The target is SsrA-binding protein from an unclassified Ignavibacteriota bacterium, possibly just one domain of it. Its binding site spans several strands and the neighboring loops and helices, mixing nonpolar and charged side chains.

Target sequence: MAKSDSMSGPKFKVITTNRRASYDYTLVSRYEAGIMLTGTEVKALRENKCSLQEAYVMFPKNGDDLFIMSMTIPEYSMGNRENHEPTRTRKLLLHRREIKKLQDAVKEKGMTIIPLQIYFSDHLVKLEIALAKPKKNYDKRESTKTKEVERDLKRKYKV

Starting binder: PPFDLDDPSISERLIEIAKEYGLEDEIDQFFQLLWALLYVFEDPDEELSEEYFEDYSPEFAERARKALEAVREFLREEAQ

Folding the sequences together gives this model.
């Protein structure tokens, strides 16, 4: 049953996705997280300005909090001089029960946590993350080809 | 206990509160404050750090703090 029962549910708008996830990893389970964001970051995300290309999710060595690293939210053009740092470390917001499940999977099975997509659910910015195991050897070659295709599309589109 | 911000009976009331305090044009930003309050701290009495307010005018910050207090009152009543 969908979380949003028999009604249409909250409006959903994808900001960006992580294209590499399915090529570099075998996905085991998915989770939905909030993100600690500044006001200028929320405004930039409404303009669909975000990159997950270099992003990764981790627990710090001695902490229970989960963070997303290297997620880029460009400066908001109307943010005056009080804009955010584009690649700052950002805390993820999950229920305690989910944090414990993720910690156990990382510690027990050597799994990793990867971001899949970032989206609006009505007024909330949410990040879909996944427990995953890295694919080995052969799948890395296919990921390199995917990067070349993505690079070519960016040249055509942005040039 | 955490409240579901995707529940229309909750979210619609919280939007009404935001509008009463002049936050109609910044609903997204107000809901990010609500997410932090309800999901990270699970304690509506918790004070939010200044980083959530740093891109806003003092007038917005004042209105948002007042709206959050009204939200706390609503949530305490819902918890009973």
């Amino acid at each position: 049953m969908a979380k949003s029962d028999s009604m249409s549910g909250p409006k959903f708008k994808v900001i960006t996705t992580n294209r590499r996830a399915s090529y570099d990893y075998t996905l085991v389970s998915r989770y939905e997280a909030g993100i600690m964001l500044t006001g200028t970051e929320v405004k930039a995300l409404r303009e669909n300005k975000c990159s997950l290309q270099e992003a990764y999710v981790m627990f710090p060595k001695n902490g229970d909090d989960l963070f997303i690293m290297s997620m880029t939210i460009p400066e908001y053009s109307m943010g005056n001089r009080e804009n955010h740092e584009p690649t700052r470390t950002r805390k993820l917001l999950l229920h305690r029960r989910e944090i414990k499940k993720l910690q156990d999977a990382v510690k027990e099975k050597g799994m990793t946590i990867i971001p899949l997509q970032i989206y609006f659910s009505d007024h909330l910015v949410k990040l879909e993350i996944a427990l995953a195991k890295p694919k080995k050897n052969y799948d890395k070659r296919e990921s390199t080809k995917t990067k070349e295709v993505e690079r070519d599309l960016k040249r055509k589109y942005k040039v | 206990p955490p409240f579901d911000l995707d529940d229309p009976s909750i979210s619609e009331r919280l939007i009404e509160i935001a509008k009463e305090y002049g936050l109609e044009d910044e609903i997204d930003q107000f809901f990010q404050l609500l997410w932090a309050l309800l999901y990270v701290f699970e304690d509506p009495d918790e004070e939010l750090s200044e980083e959530y307010f740093e891109d806003y005018s003092p007038e917005f910050a004042e209105r948002a703090r007042k709206a959050l207090e009204a939200v706390r009152e609503f949530l305490r009543e819902e918890a009973q």

Each variant makes substitutions in the parent, the best binder so far. All structures and outcomes come from computation, not from measurement.

Binder Leu5, in a loop, rests against target Leu124. Would you rate Leu5 to Lys as positive, negative or null for affinity?

Prediction: Strongly negative. The model finds no convincing bound arrangement, perhaps because a charge suits this nonpolar contact poorly.

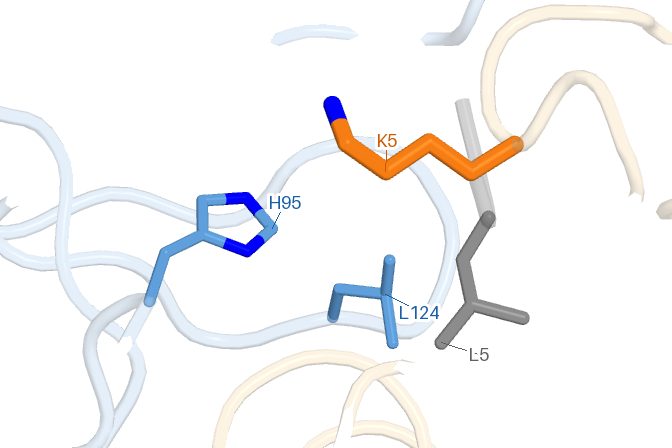
Leu5 to Lys near target His95 and Leu124, with the old side chain gray, the new one orange and target residues blue. Only one of the repeated predictions is pictured each time, with dashes for its possible hydrogen bonds; the description keeps to bonds found in a majority of the models.

Ala36, in the binder's second helix, grazes target Leu93. Ala36 to Phe: keep or toss?

Prediction: Toss; binding worsens. The much larger ring still only grazes Leu93, so it seems to add bulk without useful packing.

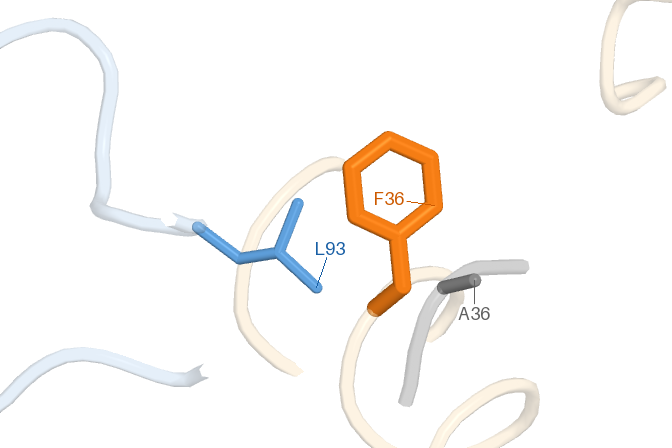
Ala36 to Phe, with target Leu93.

Binder loop residue Asp6 touches target Pro10, hydrogen-bonds to Ser121 and forms a salt bridge with Lys126. In what direction, if any, would Asp6 to Leu move binding?

Prediction: Downward. Leucine trades those partners for target Leu124. Binder Gln32 gains a hydrogen bond to the backbone of target Ile35, but this apparently cannot replace the lost polar pairings.

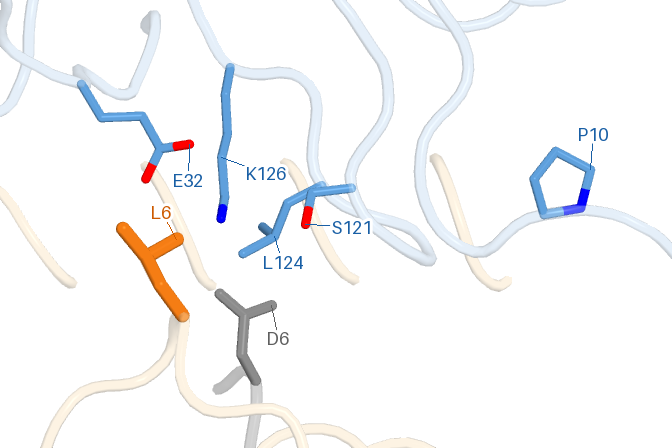
Asp6 to Leu, with target Pro10, Ser121, Leu124 and Lys126.

Asp28, in the binder's second helix, lies against target Val42 and His123, hydrogen-bonds to that histidine and pairs with Arg46. Would Asp28 to Glu count as affinity-maturing?

Prediction: Yes, markedly, and this variant becomes the parent. Glutamate keeps the same partners. Elsewhere, binder Trp35 and Tyr56 gain contact with target Glu32 and Met36 respectively, while binder Gln29 and Gln32 leave target Val42 and Val125. The extra methylene may let the helix settle differently while preserving the salt bridge.

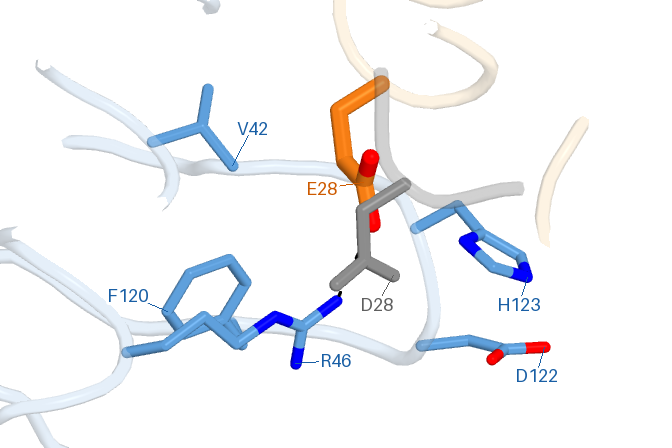
Asp28 to Glu, with target Val42, Arg46 and His123.

Binder Ile27, in the second helix, touches target His123. Binder Glu51, in the third, pairs with target Lys91 but sits near the like-charged Asp65. Would Ile27 to Val with Glu51 to Asp tighten or loosen the grip?

Prediction: Loosen it. Both shorter residues keep their partners, but binder Glu28 loses its hydrogen bond to His123. Reduced reach at either position could be responsible.

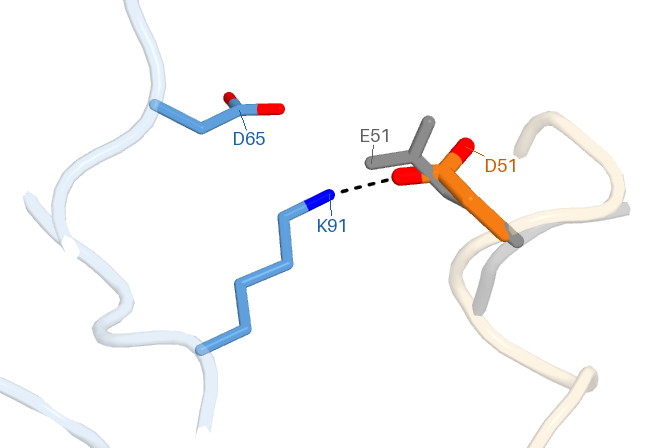
Glu51 to Asp, with target Asp65 and Lys91.

Along the binder's second helix, Ile27 meets target His123 and Phe31 meets target Leu124. Is Ile27 to Lys with Phe31 to Leu positive, negative or null?

Prediction: Strongly negative, with no reliable docking. A new charge and a lost ring could each disrupt packing here, and their effects cannot be separated.

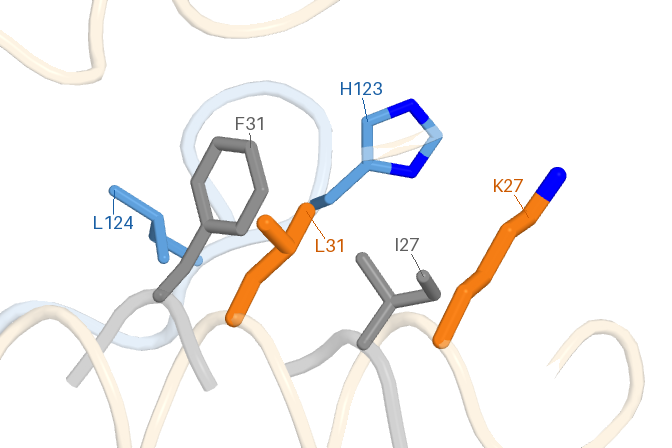
Ile27 to Lys and Phe31 to Leu, with target His123 and Leu124.

Binder Gln32 lies against target Met36 and Leu37 and hydrogen-bonds to the latter's backbone. Binder Phe41, on the same helix, has no stable target contact. Gln32 to Thr with Phe41 to Tyr: keep or toss?

Prediction: Either; binding is about the same, so the parent stays. Thr32 retains only Met36, Tyr41 makes no lasting contact, and binder Glu28 loses its hydrogen bond to target His123. These hydrogen bonds may therefore be dispensable.

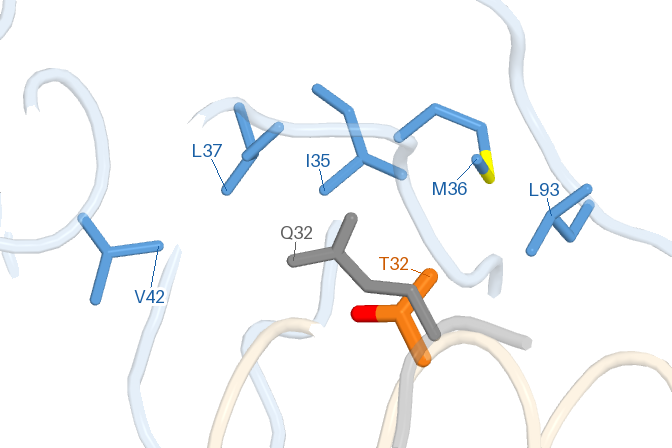
Gln32 to Thr, with target Met36 and Leu37.

Binder Tyr39, late in the second helix, brushes target His95. Glu42, in the following loop, packs against and hydrogen-bonds to that histidine and forms a salt bridge with target Arg97. Which way, if any, would Tyr39 to Phe with Glu42 to Asn move binding?

Prediction: Sharply downward. Phe39 spreads over target Ala33, Gly34 and Leu93 through His95, but Asn42 disengages. Binder Glu28 also loses its hydrogen bond to target His123, and binder Val40 leaves target Leu94. The missing salt bridge is a plausible cause, though neither substitution is isolated.

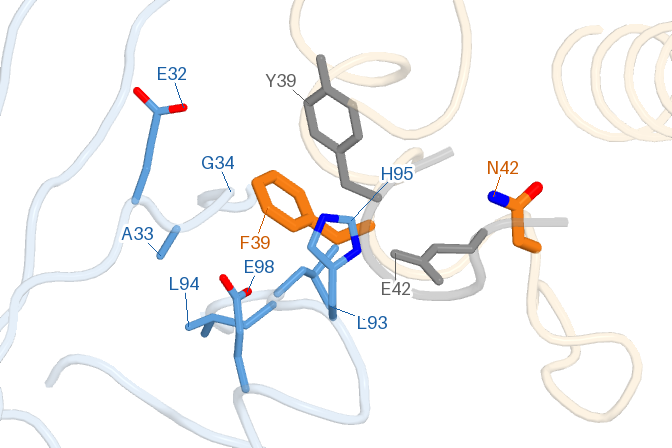
Tyr39 to Phe and Glu42 to Asn, with target Ala33, Gly34, Leu93, Leu94 and His95.

The parent's Glu42 engages target His95 and Arg97. Would Glu42 to Leu alone mature affinity?

Prediction: No, it erodes affinity severely, and no credible complex emerges. Leucine offers neither a charge nor a hydrogen-bonding side chain, suggesting that the acid matters here.

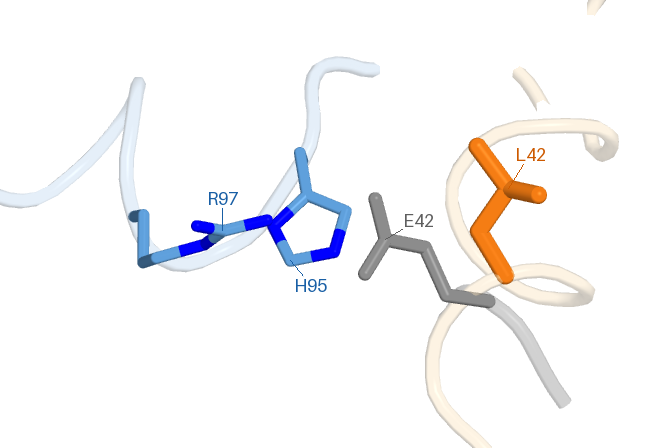
Glu42 to Leu, with target His95 and Arg97.

Binder Leu5 contacts target Leu124, while Gln29, in the binder's second helix, skims target Leu37, Thr38 and Gly39. Would Leu5 to Met with Gln29 to Ile tighten or loosen the grip?

Prediction: Loosen it. Met5 keeps Leu124, and Ile29 sits more snugly against its three neighbors. However, binder Asp6 and Glu28 lose their hydrogen bonds to target Ser121 and His123, and binder Trp35 leaves target Glu32. The local gain may come at the expense of the wider fit.

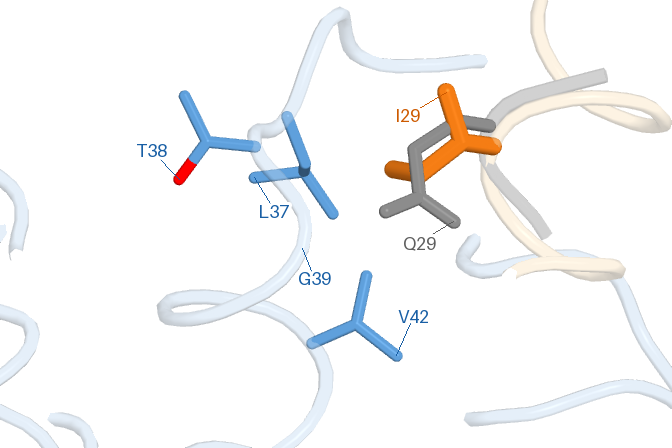
Gln29 to Ile, with target Leu37, Thr38 and Gly39.

Binder Gln32 touches target Met36 and Leu37, and binder loop residue Tyr56 touches Met36. Both hydrogen-bond to the Leu37 backbone. How would you rate Gln32 to Ile with Tyr56 to Phe?

Prediction: Positive, and both substitutions enter the parent. Ile32 packs against Met36 and Leu37, while Phe56 shifts to target Thr38. Both hydrogen bonds disappear, so nonpolar packing seems to suit this loop, although the credit belongs to the pair.

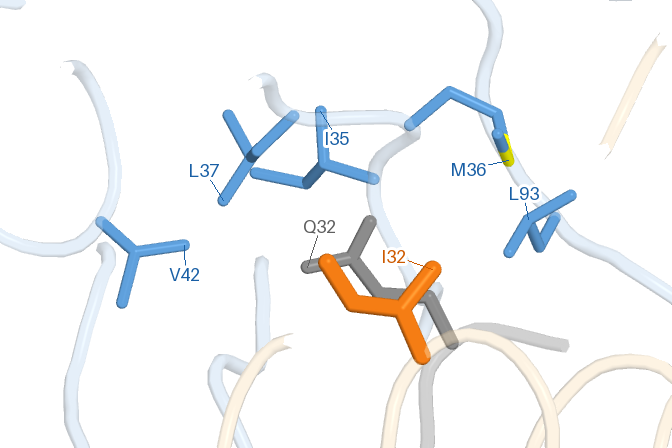
Gln32 to Ile, with target Met36 and Leu37.

In this parent, Glu42 rests on target His95 and pairs with Arg97. Glu42 to Phe: keep or toss?

Prediction: Toss; binding worsens. The ring keeps contact with His95, and binder Phe31 gains target His123, but the salt bridge is gone. Packing probably makes up for only part of that loss.

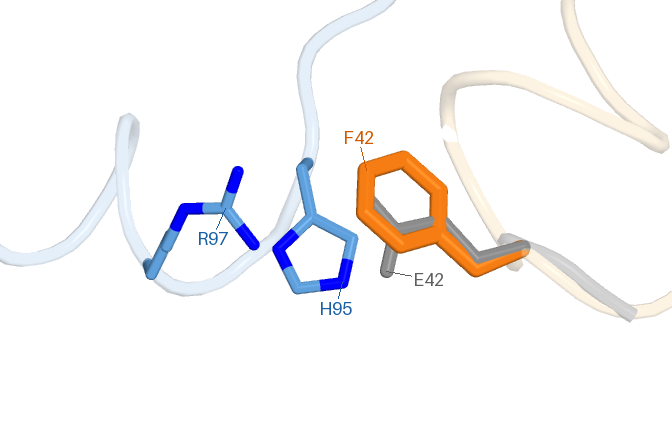
Glu42 to Phe, with target His95 and Arg97.

Binder Leu5 still leans on target Leu124. In what direction, if any, would Leu5 to Asn move binding?

Prediction: Downward. Asn5 finds no stable partner, and the loop seems to slip. Binder Phe3 takes over Leu124, and binder Asp4 pairs with target Lys126 while approaching the like-charged target Glu32. Binder Asp6 loses its bonds to target Ser121 and Lys126, as does binder Glu28 its hydrogen bond to His123. Leucine may hold this loop in register.

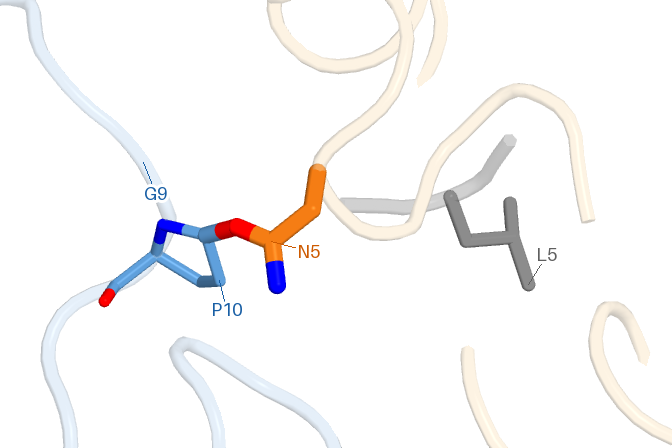
Leu5 to Asn, with the old binder laid onto the new pose, near target Gly9 and Pro10.

Binder loop residue Asp55 touches target Thr38 and forms a salt bridge with Lys156. Would Asp55 to Ser be affinity-maturing?

Prediction: No, affinity stays roughly flat, and the parent is retained. Serine keeps Thr38 and hydrogen-bonds to the backbone of target Leu37. Either that offsets the lost salt bridge, or the bridge contributes little.

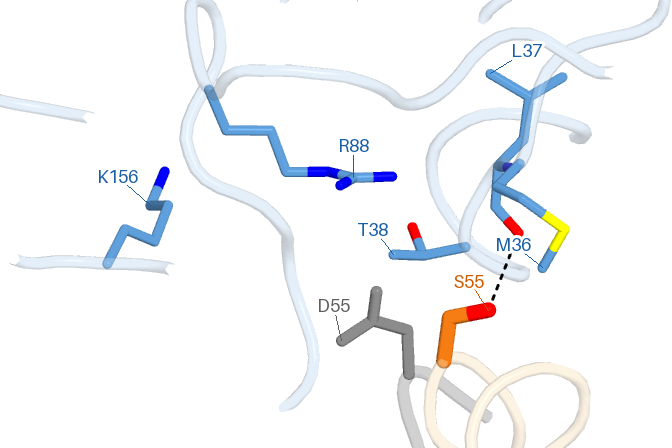
Asp55 to Ser, with target Leu37, Thr38 and Lys156.

Binder Asp55 has target Thr38 and Lys156 as partners, whereas Glu78, in the binder's fourth helix, has no regular target contact. Would Asp55 to Ile with Glu78 to Leu tighten or loosen the grip?

Prediction: Tighten it, and both are carried forward. Ile55 covers target Met36, Leu37 and Thr38, and binder Phe56 gains Met36. Leu78 remains off the interface, so broader packing at position 55 is the likelier explanation, though it is not tested alone.

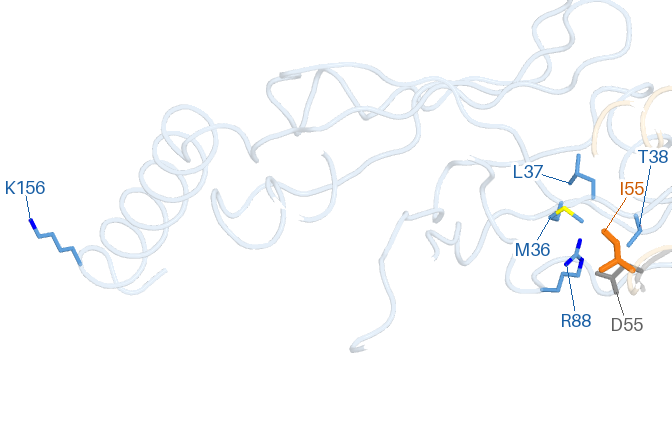
Asp55 to Ile, with target Met36, Leu37, Thr38 and Lys156.

Binder Asp6 engages target Pro10, Ser121 and Lys126, and binder Glu51 pairs with target Lys91 near Asp65. Is Asp6 to Tyr with Glu51 to Leu positive, negative or null?

Prediction: Strongly negative; the model cannot place the binder with confidence. Removing two acids that pair with lysines probably outweighs any relief of repulsion from Asp65.

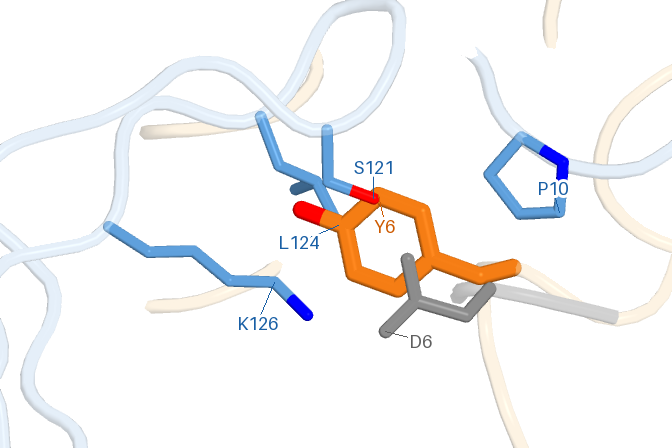
Asp6 to Tyr, laid onto the earlier design's pose, with target Pro10, Ser121, Leu124 and Lys126.

The best design carries Asp28 to Glu, Gln32 to Ile, Asp55 to Ile, Tyr56 to Phe and Glu78 to Leu. It has a confidently modelled interface and is predicted to bind far better than the starting binder.

Final binder: PPFDLDDPSISERLIEIAKEYGLEDEIEQFFILLWALLYVFEDPDEELSEEYFEIFSPEFAERARKALEAVREFLRELAQ

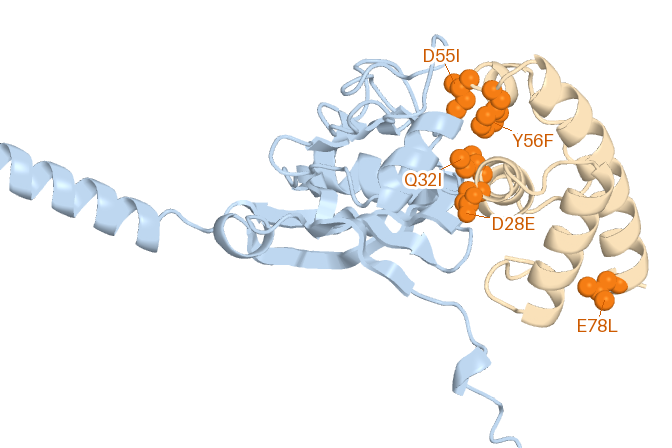
The final complex, with the target pale blue, the binder pale orange and side chains that differ from the start as orange spheres.

The predictions favor nonpolar packing supported by well-placed acids. Binder Ile32, Ile55 and Phe56, joined by Tyr52, cover the target loop from Met36 to Thr38. Binder Leu5 and Phe31 meet target Leu124, and binder Ile27 meets His123. Binder Trp35, never varied, spans the target's strands from Ala33 and Leu93 to Lys126.

Among the acids, the predictions favor binder Asp6 facing target Lys126, Glu42 facing Arg97, and glutamate over aspartate at position 28, facing Arg46. Binder Glu51, facing target Lys91, also seems worth keeping, though it changes only alongside other positions. The predictions argue against uncharged residues at binder positions 6 and 42, polar or charged ones at 5, and a bulky ring at 36.